A tyrosine on a loop near the end of the target, a DUF4253 domain-containing protein from Spirosoma, offers a binder both an aromatic ring and hydrogen-bonding groups. Beside it lies a helix bearing leucines and charged residues. Every structure and binding effect here is a prediction, however plausible, and none is measured.

Target: MVYCREIYFESYPPSIEKIVERVGQRTGIKVTYLADKWLLTNPANIADFFSLYPDEANTITLLNEGEVTDLLRATLYTLLEMGGYYSEWTC

Starting 93-residue minibinder: SNKSLHRLESALDVLENYEAPEGADEVKKLLREQIKLVKRLKNGADSKKIAKEARKVKKRAEKVTKSKDEEIAFFAELLYGSIEAHLEYIKNQ

Modelled complex:
């Protein structure tokens, strides 16, 4: 099942590069950029991956499949730390 | 505002639905309490009673902001700021 979260920011969102940098410092994430999406992967659990991309002017979209993961949590925490907020099931 | 409530709900979602740091139980409980107080005020509860309860949550939240765990301290600060804004809103009505 694909889950989607739209993370809103009051002003322009931080760059994906900055988000990934902070998440990587926290988790040891491997990041791959494919086309217009950032794929984040967890080296400790290959099933733990998701995509992150800028969307509307003040949002970043997070798409994940499958179960709750440490990488997903670390990324959501980081987005909140940077001033983001979301309403679950917004997609 | 809806943004403030959404930030509280987002914080609780992260702590409830994912592997939370050890020691997160108190900040999760306080987040639930503050969300409840915000919703009760929106639904017409007595603002003096809400403010009294909010001050009790604020004192407990302040203690948790001193946590050595970075994530717990962050969520406690988010919560504390929400309570301060909420009390200021009540004061100005």
């Amino acid at each position: 099942m694909v889950y989607c979260r739209e993370i809103y920011f009051e002003s322009y969102p931080p760059s994906i590069e900055k988000i990934v940098e902070r998440v990587g410092q926290r988790t040891g994430i491997k990041v791959t950029y494919l086309a217009d999406k950032w794929l984040l992967t967890n080296p400790a659990n290959i099933a733990d991956f998701f995509s992150l991309y800028p969307d509307e002017a003040n949002t970043i979209t997070l798409l994940n499949e499958g179960e709750v993961t440490d990488l997903l949590r670390a990324t959501l925490y980081t987005l909140l730390e940077m001033g983001g907020y979301y309403s679950e099931w917004t997609c | 505002s809806n943004k403030s409530l959404h930030r509280l709900e987002s914080a609780l979602d992260v702590l409830e639905n994912y592997e939370a740091p050890e020691g997160a139980d108190e900040v999760k409980k306080l987040l639930r309490e503050q969300i409840k107080l915000v919703k009760r005020l929106k639904n017409g509860a007595d603002s003096k009673k809400i403010a009294k309860e909010a001050r009790k949550v604020k004192k407990r939240a302040e203690k948790v902001t001193k946590s050595k765990d970075e994530e717990i301290a962050f969520f406690a600060e988010l919560l504390y700021g929400s309570i301060e804004a909420h009390l200021e809103y009540i004061k100005n009505q």

The binder meets this site mainly through helix 1, the following loop and helix 4. Mutations are always in the binder, and each design is built on and compared with the running best, initially the starting sequence.

## Design 1

What follows from Ala11 to Ile in helix 1 and Phe74 to Met in helix 4?

Result: The pair is computed to be strongly unfavorable. No reliable pose emerges. Ala11 only grazes target Leu80, while Phe74 lies against target Tyr77, Leu80 and Glu81, a surface that flexible methionine may cover less well.

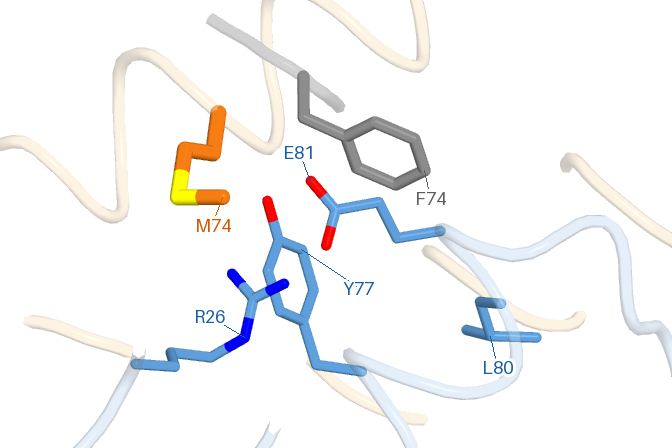
Phe74 to Met near target Tyr77, Leu80 and Glu81, with the old side chain gray, the new orange and target residues blue. Only one of the repeated predictions is pictured each time, with dashes for its possible hydrogen bonds; the text goes by what most predictions agree on, which may be fewer bonds.

## Design 2

How do Ser10 to Val and Val14 to Ile fare in helix 1?

Result: The calculation strongly disfavors them. Both original residues touch target Leu80, and Ser10 hydrogen-bonds to the target's Tyr86 backbone. Valine cannot make that side-chain bond, which may help explain why no dependable complex appears.

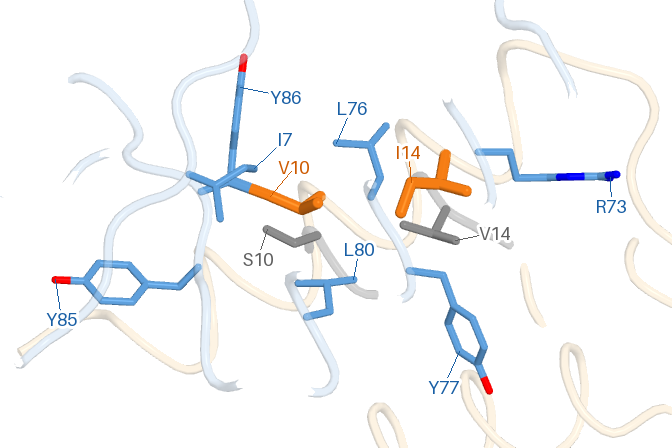
Ser10 to Val and Val14 to Ile near target Leu80 and Tyr86.

## Design 3

What about Asp13 to Glu in helix 1, with Pro21 to Gln in the loop?

Result: This design is computed to be highly unfavorable. Its placement is uncertain. Longer glutamate may disturb Asp13's hydrogen bond to target Tyr86, while replacing Pro21, which skims target Arg73, may loosen the loop.

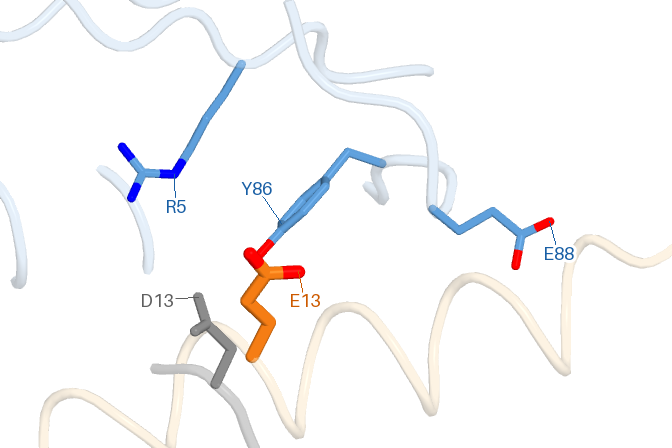
Asp13 to Glu near target Arg5 and Tyr86.

## Design 4

What happens with His6 to Arg, Ala11 to Val, Glu71 to Asp and Phe74 to Tyr?

Result: The set is disfavored by the calculation. His6 originally rests on target Tyr85, and Glu71 forms a salt bridge with target Arg73. With four mutations and no trustworthy pose, the cause stays open.

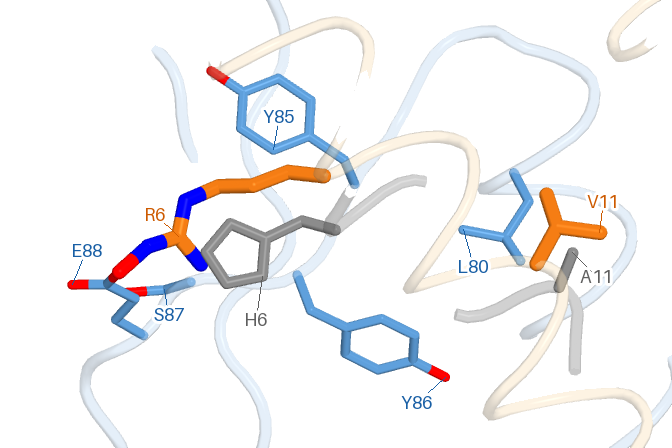
His6 to Arg and Ala11 to Val near target Leu80 and Tyr85.

## Design 5

How does helix 1 take Ser10 to Phe and Asp13 to Arg?

Result: Together they are computed to be unfavorable. Phe10 spreads onto target Ile7, Leu76 and Leu79, and Arg13 reaches target Trp89, but both hydrogen bonds to target Tyr86 disappear. Extra packing apparently does not compensate.

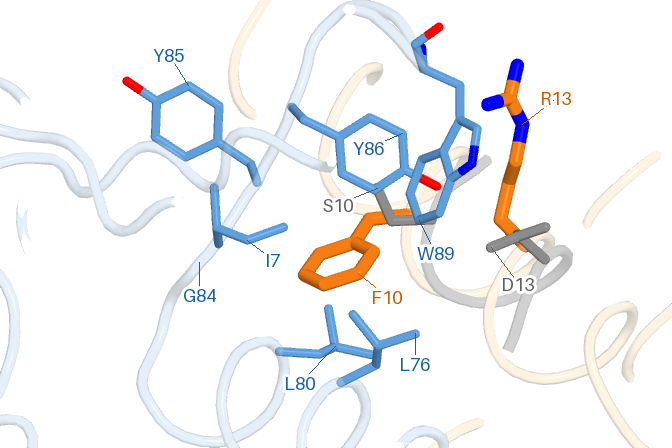
Ser10 to Phe and Asp13 to Arg near target Leu76, Tyr86 and Trp89.

## Design 6

What comes of His6 to Tyr in helix 1 and Phe75 to Tyr in helix 4?

Result: The calculation favors the pair, which becomes the running best. Tyr6 keeps target Tyr85 and adds Ser87. Tyr75 eases off target Tyr77 and Leu80, and binder Tyr18 loses its hydrogen bond to target Arg5, so the larger ring at position 6 is the likelier benefit.

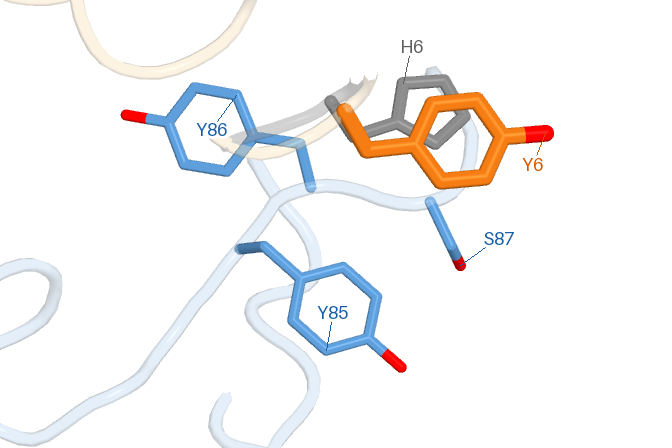
His6 to Tyr near target Tyr85 and Ser87.

## Design 7

How do Ala11 to Met and Glu71 to Lys perform?

Result: They are heavily disfavored by the calculation. No pose is convincing. Glu71 rests on target Tyr77 near Arg73, which could repel lysine, and methionine may crowd position 11.

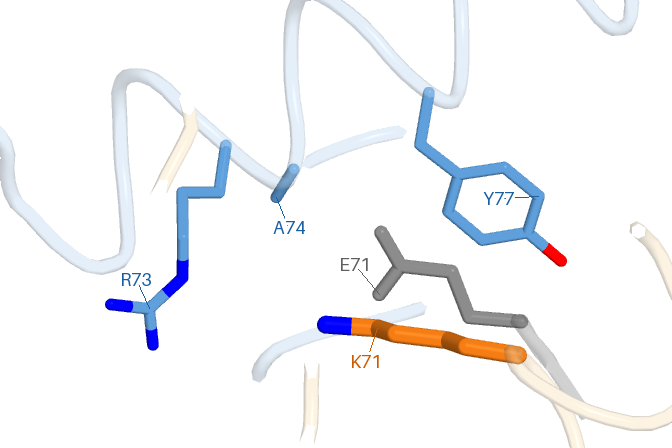
Glu71 to Lys, laid onto the earlier pose, near target Arg73 and Tyr77.

## Design 8

What follows from Glu19 to Arg in the loop and Val38 to Ala in helix 2?

Result: This pair is computed to be favorable and is carried forward. Glu19 only brushes target Arg73, whereas Arg19 lies along target Val68 and Thr69, bonding to Val68's backbone and, through its own backbone, to Arg73. Positive charge may also suit nearby target Asp70. Position 38 makes no lasting contact.

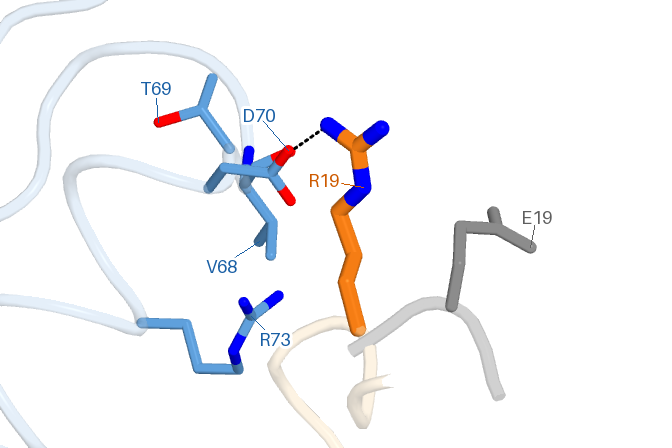
Glu19 to Arg near target Val68, Thr69, Asp70 and Arg73.

## Design 9

What about Tyr18 to Ile in the loop and Glu70 to Ile in helix 4?

Result: The calculation strongly disfavors this design. Tyr18 covers target Val68, Leu72, Arg73 and Leu76, but smaller isoleucine misses Leu72, suggesting an underfilled patch. Position 70 only grazes target Tyr77 either way.

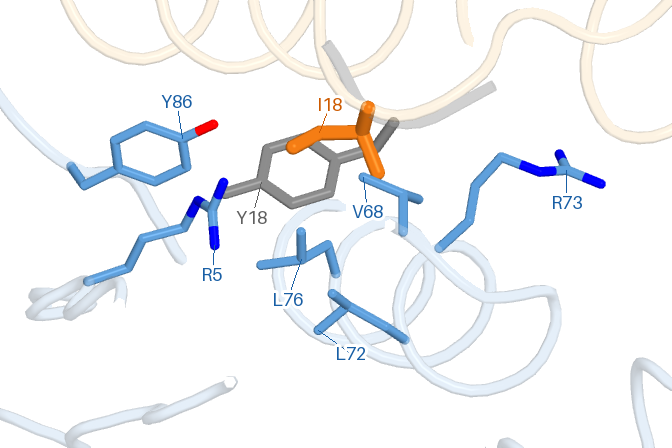
Tyr18 to Ile near target Val68, Leu72, Arg73 and Leu76.

## Design 10

How do Ser10 to Ala and Arg19 to Gly fare?

Result: The two are computed to be unfavorable. Ala10 still touches target Leu80 and Tyr86, but can hydrogen-bond only through its backbone. Gly19 gives up target Val68 and Thr69. Either loss could matter.

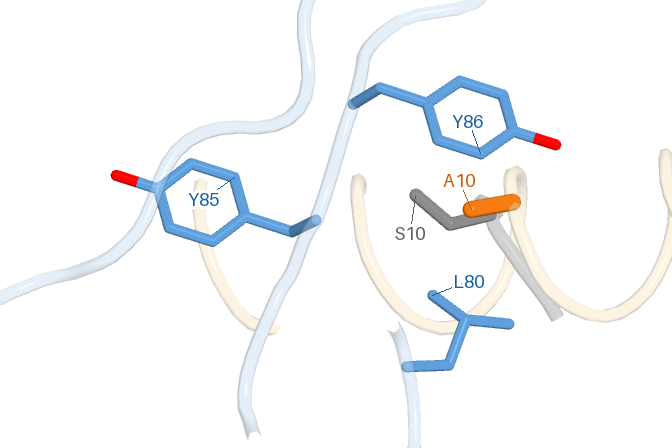
Ser10 to Ala near target Leu80 and Tyr86.

## Design 11

What do Lys3 to Gly and Val14 to Phe do in helix 1?

Result: They are computed to be roughly neutral, and the running best stays. Phe14 extends beyond target Leu76 to Arg73, Tyr77 and Leu80. Meanwhile, Lys3's salt bridge with target Glu10 goes, as do binder Arg7's bonds to target Gly83 and Gly84. Gains and losses may cancel.

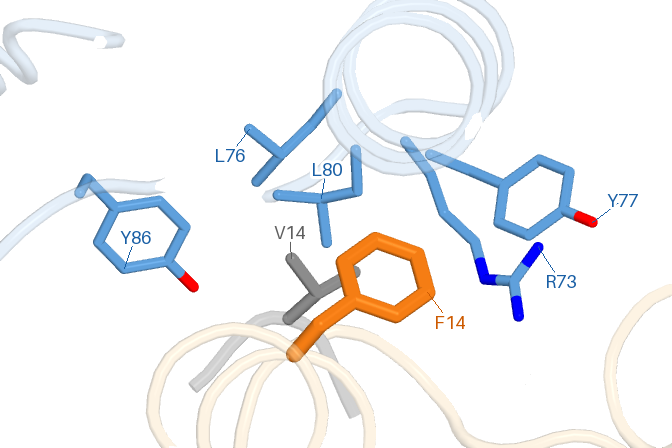
Val14 to Phe near target Arg73, Leu76, Tyr77 and Leu80.

## Design 12

What happens with Tyr6 to Lys, Ser10 to Asp, Arg19 to Ile and Glu71 to Ile?

Result: The combination is computed to be very unfavorable. The binder adopts a different pose, with Lys6 at target Lys37, Asp10 at target Leu39, Phe49 and Ser51, and both isoleucines near target Ile46. Changing four contact residues together probably undermines the original fit.

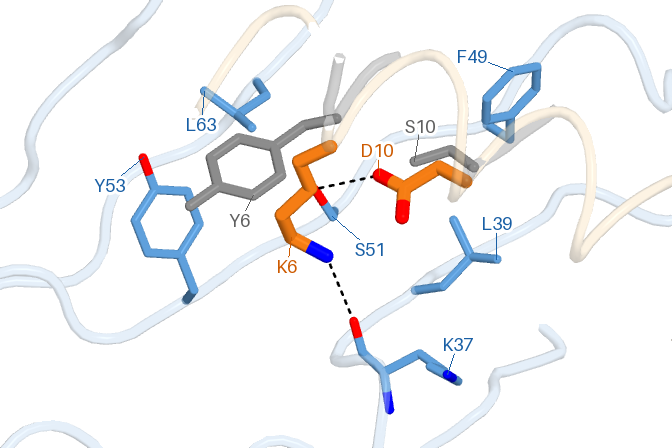
Ser10 to Asp and Tyr6 to Lys near target Lys37, Phe49 and Ser51, with the old binder laid onto the new pose.

## Design 13

How do Tyr6 to Phe and Glu71 to Asp perform?

Result: Both together are strongly disfavored by the calculation. The pose is unresolved. Phenylalanine retains a ring for target Tyr85 but lacks the hydroxyl, while aspartate may be too short to bridge to target Arg73.

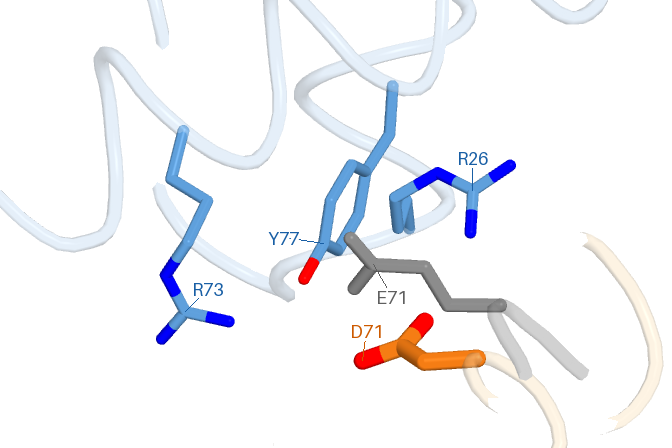
Glu71 to Asp near target Arg73 and Tyr77.

## Design 14

What about Arg7 to Lys and Ser10 to Ala in helix 1?

Result: The pair is computed to be highly unfavorable. No reliable complex forms. Arg7 bonds to the backbone of target Leu80, Gly83 and Gly84, a network that lysine's single amine probably cannot reproduce, and Ser10's hydroxyl is gone too.

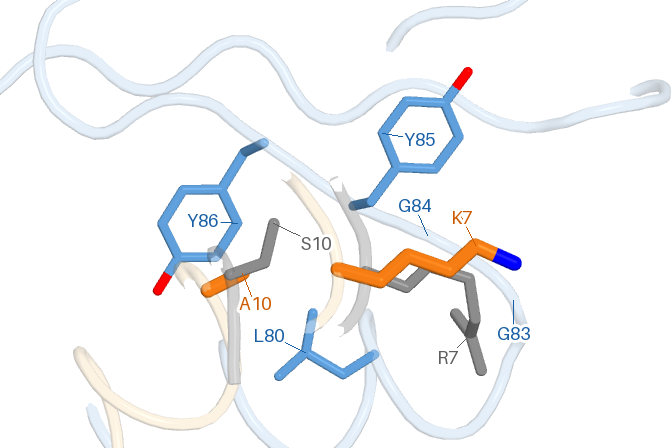
Arg7 to Lys and Ser10 to Ala near target Leu80, Gly83, Gly84 and Tyr86.

## Design 15

What comes of Tyr6 to Arg, Leu30 to Arg, Asp69 to Ser and Ala85 to Glu?

Result: The set is favored by the calculation and becomes the running best. Arg6 keeps target Tyr85, adds Glu88 and bonds to the backbone of Tyr86 and Ser87. The other three make no lasting target contact, though they could act through the fold. Arg6 also appears in disfavored design 4, so context seems to matter.

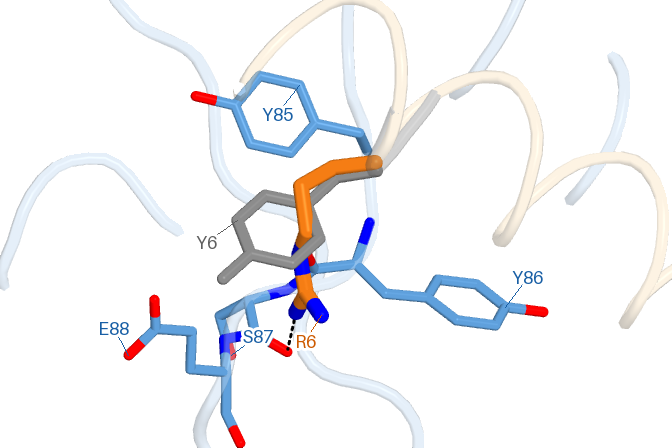
Tyr6 to Arg near target Tyr85, Tyr86, Ser87 and Glu88.

## Design 16

How do Asp13 to Glu and Tyr75 to Leu fare?

Result: The calculation strongly disfavors them. Leu75 settles against target Tyr77, and Glu13 keeps Asp13's salt bridge with target Arg5 but leaves Tyr86. Binder Arg6 also loses its backbone bonds, suggesting a weakened hold on this target loop.

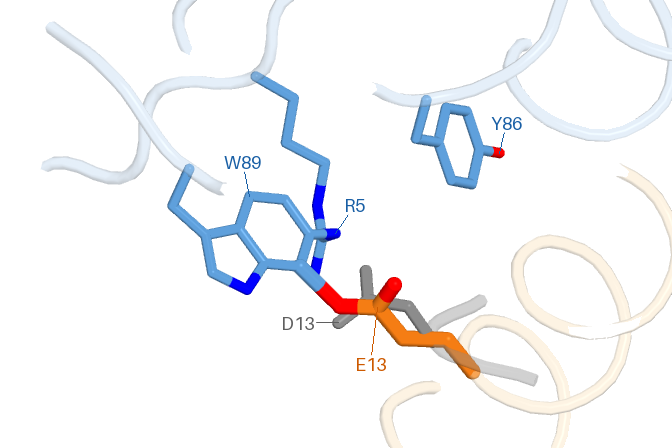
Asp13 to Glu near target Arg5 and Tyr86.

## What the target wants

Design 15 is the overall best, carrying the mutations of designs 6 and 8 except that Arg replaces Tyr6. It is computed to be far more favorable than the start, with a confidently modelled interface.

Final sequence: SNKSLRRLESALDVLENYRAPEGADEVKKRLREQIKLAKRLKNGADSKKIAKEARKVKKRAEKVTKSKSEEIAFYAELLYGSIEEHLEYIKNQ

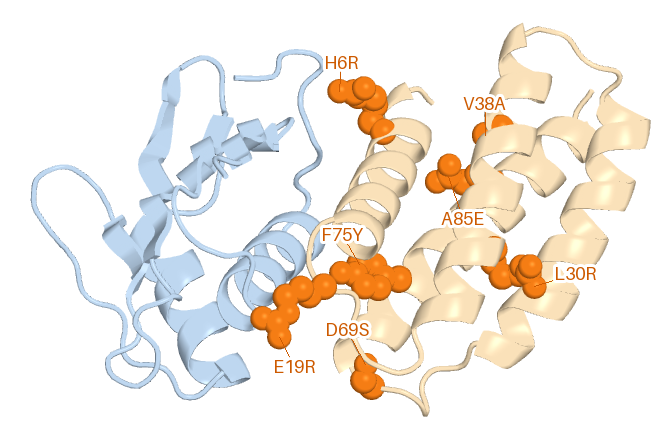
The final complex, with the target pale blue, the binder pale orange and side chains differing from the start as orange spheres.

Because mutations always come in groups, individual preferences are inferences. The predictions favor hydrogen bonding to the target's Gly83 to Ser87 loop through binder Arg6, Arg7, small polar Ser10 and short acidic Asp13. They favor aromatic rings at binder positions 18 and 74 and a hydrophobic residue at 14, covering the target helix from Leu72 to Glu81. Binder Arg19 suits target Val68 and Thr69, and Glu71 complements target Arg73.

The predictions argue against enlarging binder Ala11, lengthening Asp13, shortening or reversing the charge of Glu71, and trading hydrogen bonds to target Tyr86 for bulk.